# What makes a better nanobody against ThiS?

The target is thiamine biosynthesis protein ThiS from Porphyromonas: MEITLNRERIEIPENSSLETILKEHGWENGHVAVAINKTIIKRTAWAETIIRPGDDILIIGAVRGG

The starting binder is a nanobody: QVQLVESGGGLVQAGGSLRLSCTASGRTSSIKSMAWFRQAPGKERDRVSAIILRYDATWYHDSVKGRFTISRDNAKNTVYLQMNSLKPEDTAVYYCAASESNDIEDATDADYWGQGTQVTVSS

Folding the sequences together gives this model.
Amino acid sequence: MEITLNRERIEIPENSSLETILKEHGWENGHVAVAINKTIIKRTAWAETIIRPGDDILIIGAVRGG
Amino acid sequence: QVQLVESGGGLVQAGGSLRLSCTASGRTSSIKSMAWFRQAPGKERDRVSAIILRYDATWYHDSVKGRFTISRDNAKNTVYLQMNSLKPEDTAVYYCAASESNDIEDATDADYWGQGTQVTVSS
């Protein structure tokens, strides 16, 4: 199925979880926030969140300023 | 430093509406996310809603989805919480929080806090 990840269209397996996608792209343990269709998905919900066709996923760096 | 000032709290009948405001001043360019938390007597401070400012990505606690809306006015460095269909269980002190990170999932992530504003919903 086709989705958008950080403004790039990619193909992923059907019924992929958000956690699976983050793991495959090396973000599983990164300091990031994640939004799907402009809704923030809490880290504790990543594993149970199933990606839908056409979802717009944004991985946002969460490095502290200061 | 950054200072946060809340306003808009008060007493309202159940079913009513209030709009909270949080205005940031000081070194506000360092702020990447903001959130509203609330604390009822005898309870922990819980996150109600949050926004990542650059992306307008938002989050809502399940107990307030469909009733509360977080928004912002970049020109005024102000974040709002529009609270509709208020219930007695919404009674709490509401706190504005801000972070220099794009992540503010719980109270320990916040770098700055406002003084709090009381919201009381009567039946």
């Amino acid at each position: 199925m086709e989705i958008t990840l950080n403004r790039e269209r990619i193909e992923i397996p059907e019924n992929s979880s958000l956690e699976t996608i983050l793991k495959e792209h090396g973000w599983e343990n990164g300091h990031v926030a994640v939004a799907i269709n402009k809704t923030i998905i809490k880290r504790t919900a990543w594993a149970e969140t199933i990606i839908r066709p056409g979802d717009d996923i944004l991985i946002i760096g969460a490095v502290r300023g200061g | 430093q950054v200072q946060l000032v809340e306003s808009g709290g008060g007493l309202v009948q159940a079913g009513g509406s209030l709009r909270l405001s949080c205005t940031a001043s000081g070194r506000t360019s360092s702020i990447k996310s903001m959130a509203w938390f609330r604390q009822a007597p005898g309870k922990e401070r819980d996150r109600v809603s949050a926004i990542i400012l650059r992306y307008d990505a938002t989050w809502y606690h399940d107990s307030v989805k469909g009733r509360f809306t977080i928004s912002r006015d970049n020109a005024k460095n102000t974040v709002y919480l529009q609270m509709n269909s208020l219930k007695p269980e919404d009674t709490a002190v509401y706190y504005c929080a801000a972070s220099e990170s794009n992540d503010i999932e719980d109270a320990t992530d916040a770098d700055y806090w406002g003084q709090g504003t009381q919201v009381t919903v009567s039946s």

The site spans the target's strand residues Ala33, Ala35, Leu58, Ile60 and Gly61, a loop around Ile40, helical Arg43, and the tail from Ala62 to Gly65. The nanobody meets it with its CDR2 and CDR3 loops. Numbering is sequential along each chain, and substitutions are always in the binder.

All structures and binding outcomes here come from computation rather than measurement.

## 1. Ser99 to Gly

Ser99 in CDR3 hydrogen-bonds to target Arg64. Does the Gly variant retain less affinity than the starting design, the current lead?

Yes, it is predicted to retain less. Glycine keeps no lasting contact and may also loosen the loop.

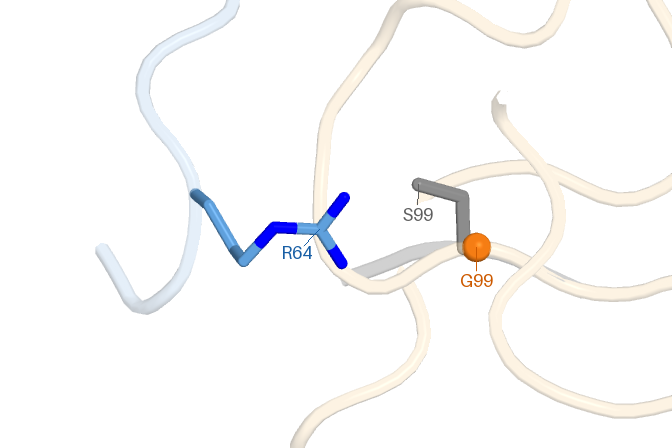
Ser99 to Gly near Arg64, with the old side chain gray, the new one orange and target residues blue. Only one of the repeated predictions is pictured each time, with dashes for its possible hydrogen bonds; the text follows the consensus of the predictions, so the two can differ.

## 2. Ile52 to Thr

Ile52 in CDR2 rests against target Ile40. Does threonine here do anything to binding?

Yes, it greatly weakens predicted binding, and no reliable pose emerges. A smaller, polar side chain probably covers this hydrophobic spot poorly.

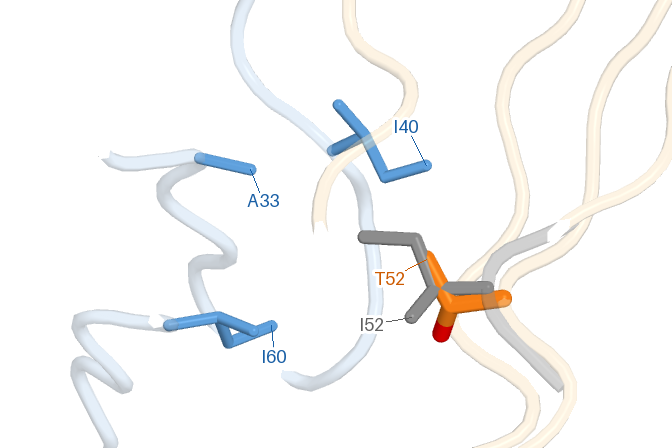
Ile52 to Thr, overlaid on the earlier pose, with target Ala33, Ile40 and Ile60.

## 3. Ser101 to Glu

Ser101 in CDR3 touches target Arg64 and hydrogen-bonds to the Ala62 backbone. With glutamate, how does the binder compare with the current lead?

It is predicted to bind worse. Glu101 lies against Val63 and Arg64 without that bond, and binder Glu105 loses target Lys42 and Arg43. The longer side chain may displace the loop.

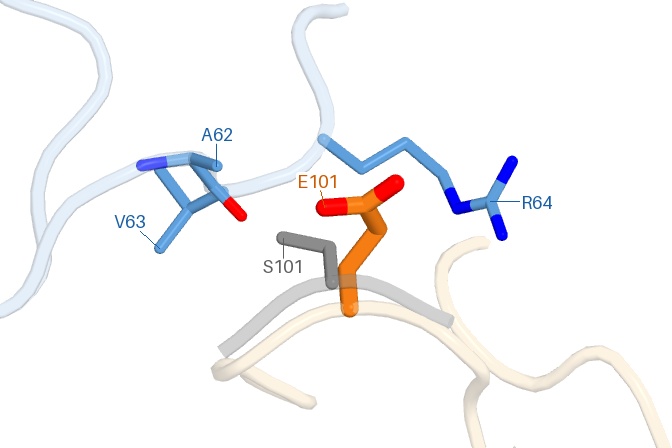
Ser101 to Glu, with target Ala62, Val63 and Arg64.

## 4. Ile52 to Met

How does replacing Ile52, which contacts target Ile40, with methionine alter recognition?

Modelled recognition worsens. Met52 reaches target Ala33 and Ile60 as well as Ile40, but binder Ala57 loses Ile40. Isoleucine's compact shape seems to matter alongside its hydrophobicity.

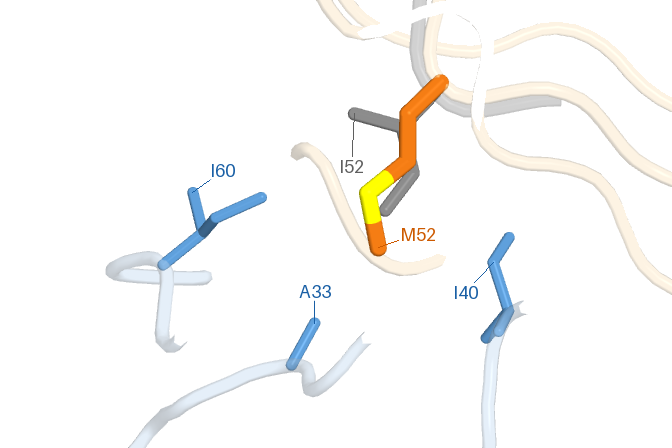
Ile52 to Met, with target Ala33, Ile40 and Ile60.

## 5. Asn102 to Ile

Asn102 in CDR3 leans on target Ile60 and hydrogen-bonds to the Gly61 backbone. What is the consequence of isoleucine?

Predicted binding is sharply reduced, with no dependable pose. Isoleucine's side chain cannot hydrogen-bond, and its branching may crowd the target backbone.

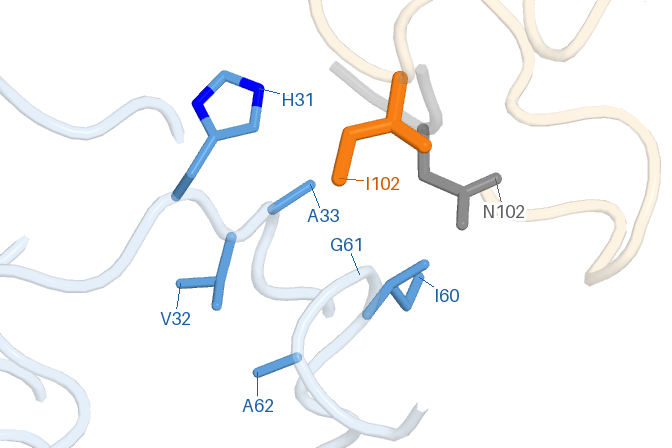
Asn102 to Ile, with target Ala33, Ile60, Gly61 and Ala62.

## 6. Tyr55 to Trp

Tyr55 in CDR2 covers target Leu58 and Ile60. Does tryptophan make a better or a worse binder?

A worse one, by prediction. Trp55 touches the same residues, so contacts do not explain the loss; its bulk may fit awkwardly.

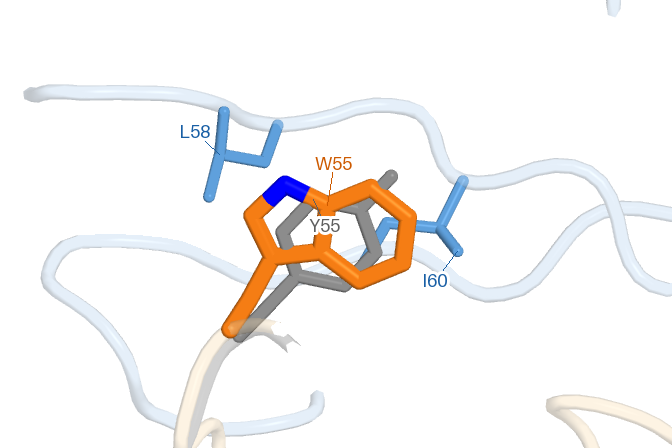
Tyr55 to Trp, with target Leu58 and Ile60.

## 7. Thr108 to Asp

Thr108 in CDR3 has no consistent target contact. Does the Asp variant retain less affinity than the current lead?

No, predicted affinity is about the same. Asp108 only grazes target Arg64, probably too loosely for the opposite charges to help. Thr108 stays.

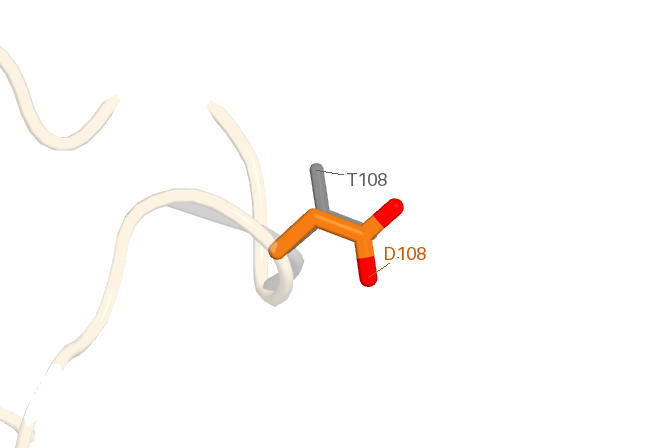
Thr108 to Asp, with no target residue close enough to draw.

## 8. Ala50 to His

Ala50 in CDR2 just brushes target Ile40. Does histidine affect binding at all?

Yes, predicted binding is far weaker, and no pose is trustworthy. There is probably too little room for a ring.

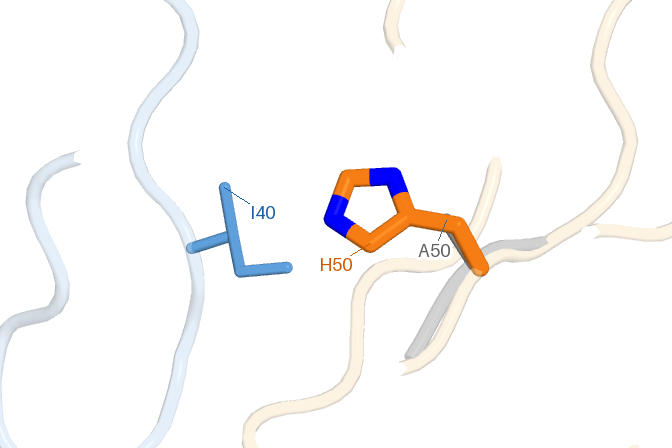
Ala50 to His, overlaid on the earlier pose, with target Ile40.

## 9. Ala57 to Ile

Ala57 in CDR2 nestles against target Lys38 and Ile40. With isoleucine, how does the binder compare with the current lead?

It is predicted to bind far worse, and its placement is uncertain. Extra bulk likely pushes CDR2 off the target loop.

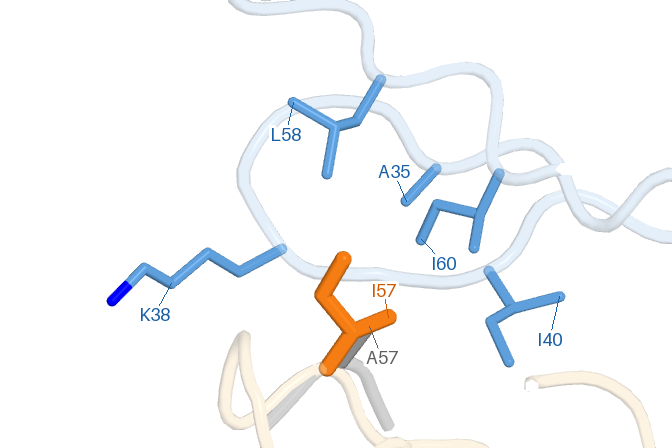
Ala57 to Ile, with target Ala35, Lys38, Ile40, Leu58 and Ile60.

## 10. Asn102 to Phe

Asn102 contacts target Ile60 and bonds to the Gly61 backbone. How does phenylalanine alter recognition?

Computed recognition worsens. Phe102 lies on both residues without the hydrogen bond, and binder Asp111 loses its salt bridge to target Arg64. As with isoleucine, hydrophobic surface seems a poor replacement for the amide.

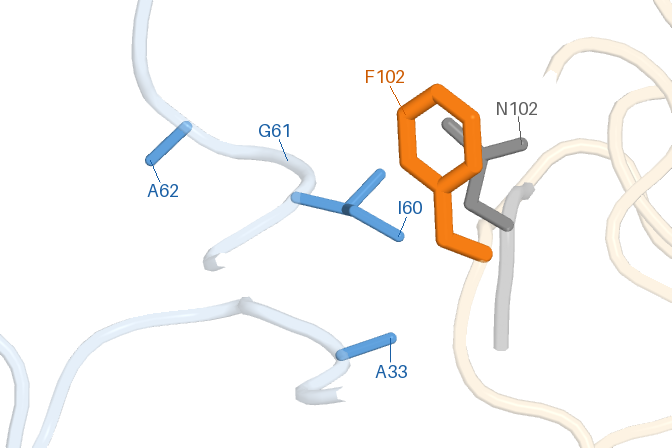
Asn102 to Phe, with target Ile60, Gly61 and Ala62.

## 11. Asp56 to Glu

Asp56 in CDR2 skims target Lys38. What does glutamate mean for binding?

Predicted binding is essentially unaltered. Glu56 keeps the same charge and the same faint contact, suggesting a peripheral position. Asp56 stays.

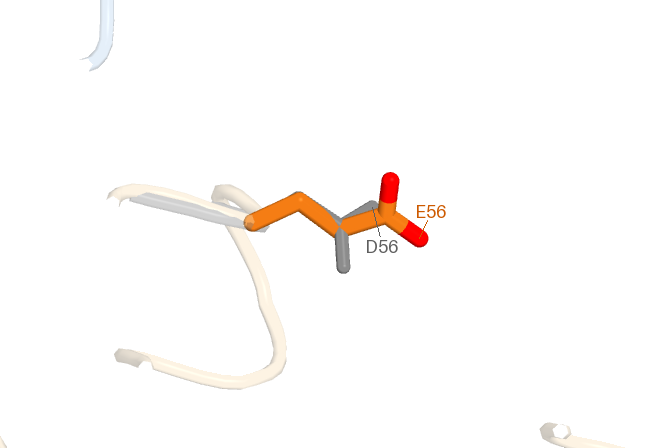
Asp56 to Glu, with no target residue near enough to show.

## 12. Asp111 to Gln

Asp111 in CDR3 forms a salt bridge with target Arg64. Is the binder better or worse with glutamine?

Worse, in the prediction. Neutral Gln111 hardly reaches Arg64, while binder Asp109 loses its backbone bond to that arginine and Glu105 leaves target Lys42. The charge pair probably steadies CDR3.

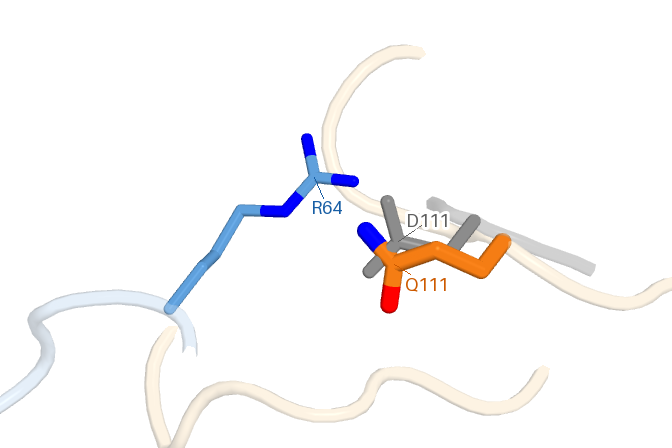
Asp111 to Gln, with target Arg64.

## 13. Thr58 to Asn

Thr58 in CDR2 pairs backbone to backbone with target Lys38 and Ile40. Does the Asn variant retain less affinity?

Yes, less is predicted. The hydrogen bonds persist, so contacts offer no explanation. Branched threonine may better support the extended shape such pairing needs.

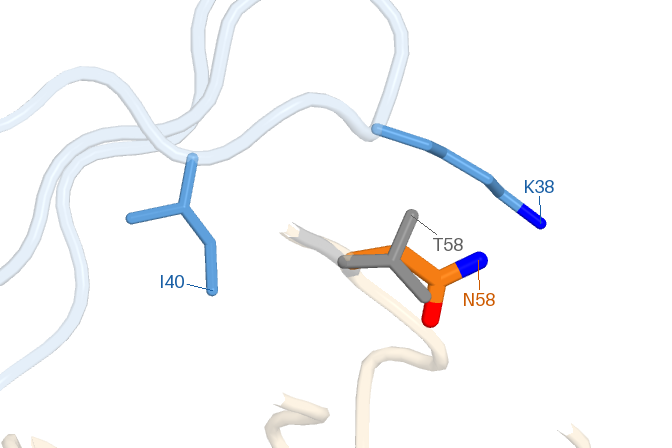
Thr58 to Asn, with target Lys38 and Ile40.

## 14. Tyr55 to Leu

Tyr55 lies on target Leu58 and Ile60. Does leucine do anything to binding?

Yes, it strengthens predicted binding, and this variant becomes the current lead. Leu55 keeps both contacts and adds a backbone hydrogen bond to target Lys38. Binder Arg54 now meets Ile60, though Ala57 loses Ile40. A smaller hydrophobic side chain may let CDR2 settle more comfortably.

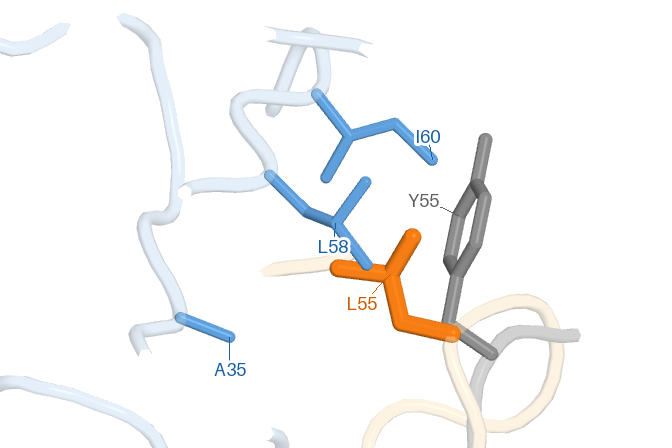
Tyr55 to Leu, with target Ala35, Leu58 and Ile60.

## 15. Ser99 to Gln

Ser99 hydrogen-bonds to target Arg64. With glutamine, how does the binder compare with the current lead?

It is predicted to bind better and takes over, carrying Leu55 and Gln99. Gln99 itself scarcely touches Arg64, but binder Ala57 and Ile104 gain contact with target Ile40. Against that, binder Ser101 and Asp109 lose their bonds to Ala62 and Arg64, and framework Arg47 nears the like-charged target Lys42.

The benefit is probably indirect. Taken with the glycine result, it suggests that the side chain here shapes CDR3 and that serine's hydrogen bond is dispensable.

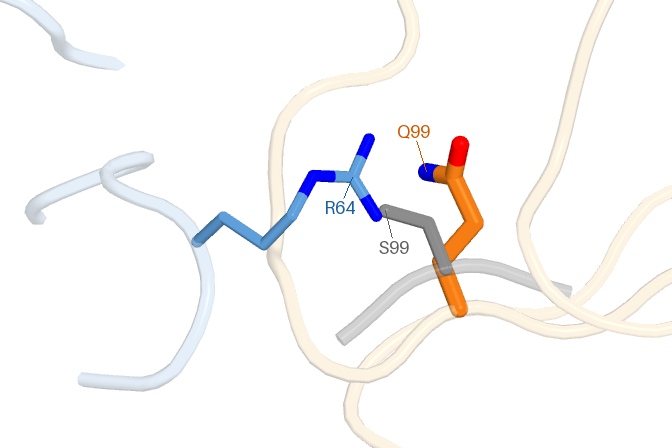
Ser99 to Gln, with target Arg64.

## 16. Thr58 to Lys

Thr58 makes backbone hydrogen bonds with target Lys38 and Ile40. How does lysine alter recognition?

Modelled recognition worsens greatly. The pose shifts, Lys58 holds no stable contact, and binder Ser101 leaves target Arg64. Like asparagine, lysine may support the strand less well, and its charge may also repel Lys38.

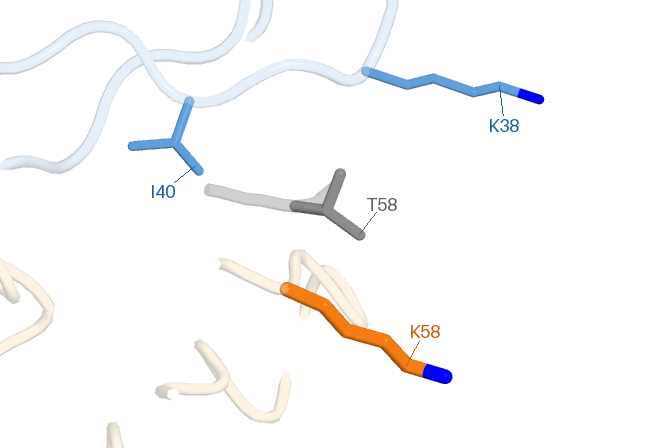
Thr58 to Lys, with target Lys38 and Ile40.

## 17. Ser101 to Gly

In the current lead, Ser101 rests on target Arg64. What is the consequence of glycine?

Predicted binding is reduced. Gly101 only brushes target Val63, Arg64 and Gly65. Serine may supply contact that glycine lacks without glutamate's bulk.

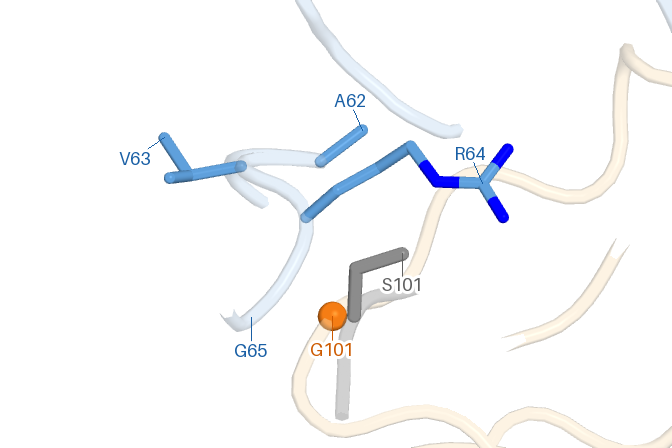
Ser101 to Gly, with target Ala62 through Gly65.

## 18. Leu55 to Tyr

Leu55 contacts target Leu58 and Ile60, and its backbone bonds to Lys38. Does restoring tyrosine make a better or a worse binder?

Neither: predicted binding is comparable, and Leu55 stays. Tyr55 keeps the hydrophobic contacts, while the Lys38 bond and binder Arg54's contact with Ile60 disappear. Leucine's earlier advantage seems to fade once Gln99 is present.

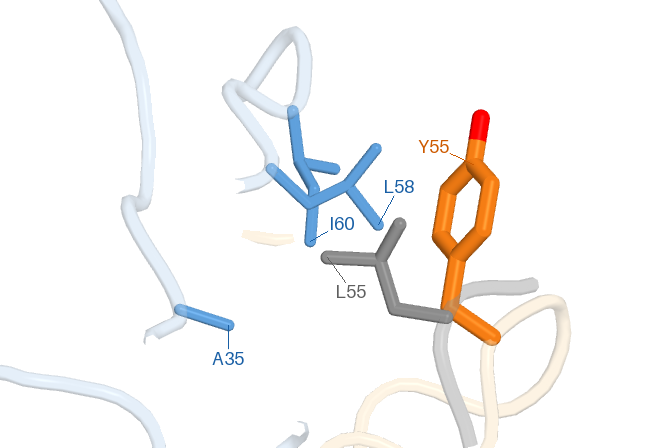
Leu55 to Tyr, with target Ala35, Leu58 and Ile60.

## 19. Ala57 to Tyr

Ala57 sits against target Lys38 and Ile40. Does the Tyr variant retain less affinity than the current lead?

Yes, far less is predicted, and no convincing pose is found. As with isoleucine, the space appears too tight.

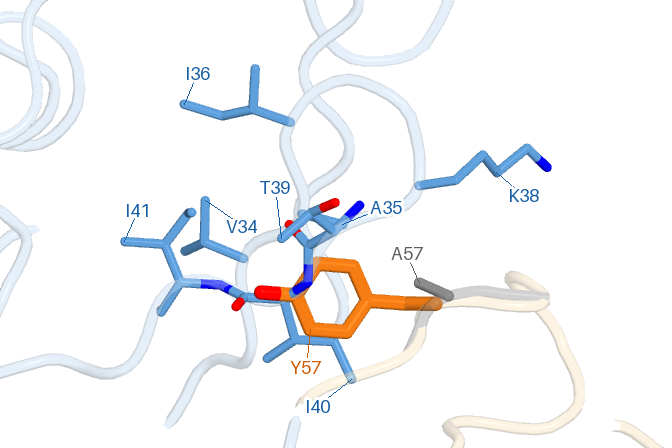
Ala57 to Tyr, overlaid on the earlier pose, with target Ala35, Lys38 and Ile40.

## Which design comes out best?

The lead from round 15 combines Tyr55 to Leu with Ser99 to Gln. It is predicted to bind far better than the start, with a confidently modelled interface.

Its sequence is: QVQLVESGGGLVQAGGSLRLSCTASGRTSSIKSMAWFRQAPGKERDRVSAIILRLDATWYHDSVKGRFTISRDNAKNTVYLQMNSLKPEDTAVYYCAAQESNDIEDATDADYWGQGTQVTVSS

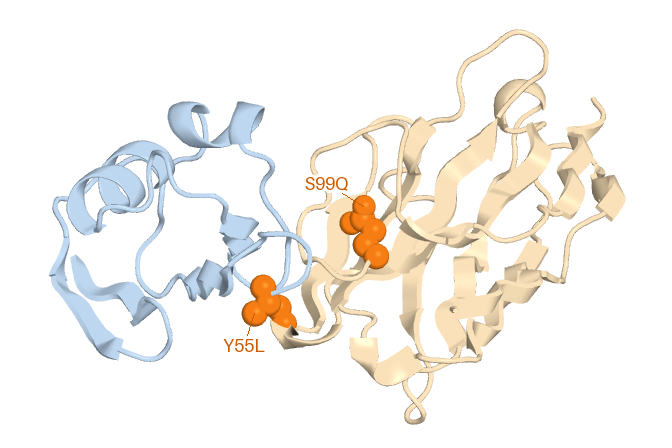
The final complex, with the target pale blue, the binder pale orange and the substituted side chains as orange spheres.

## What does this target want from a binder?

The predictions favor a close hydrophobic fit around target Ile40, Leu58 and Ile60. In the binder, that means Ile52, small alanines at 50 and 57, and leucine at 55, where tyrosine does about as well alongside Gln99. Thr58 is preferred for backbone pairing with target Lys38 and Ile40. Binder Trp59, Ile104 and Glu105 also contact the stretch from Ile40 to Arg43, but go untested.

Along the target's tail, the predictions favor polar CDR3 residues: Asn102 for the Gly61 backbone, small Ser101 against Arg64, and acidic Asp111 for the salt bridge. Gln99 appears to help indirectly, while binder positions 56 and 108 tolerate the acidic substitutions tried.

They disfavor bulk at binder positions 50 and 57, tryptophan at 55, hydrophobic replacements at 102, glycine at 99 or 101, and losing the charge at 111. Touching more of the target, as Met52 does, is no guarantee of better predicted binding.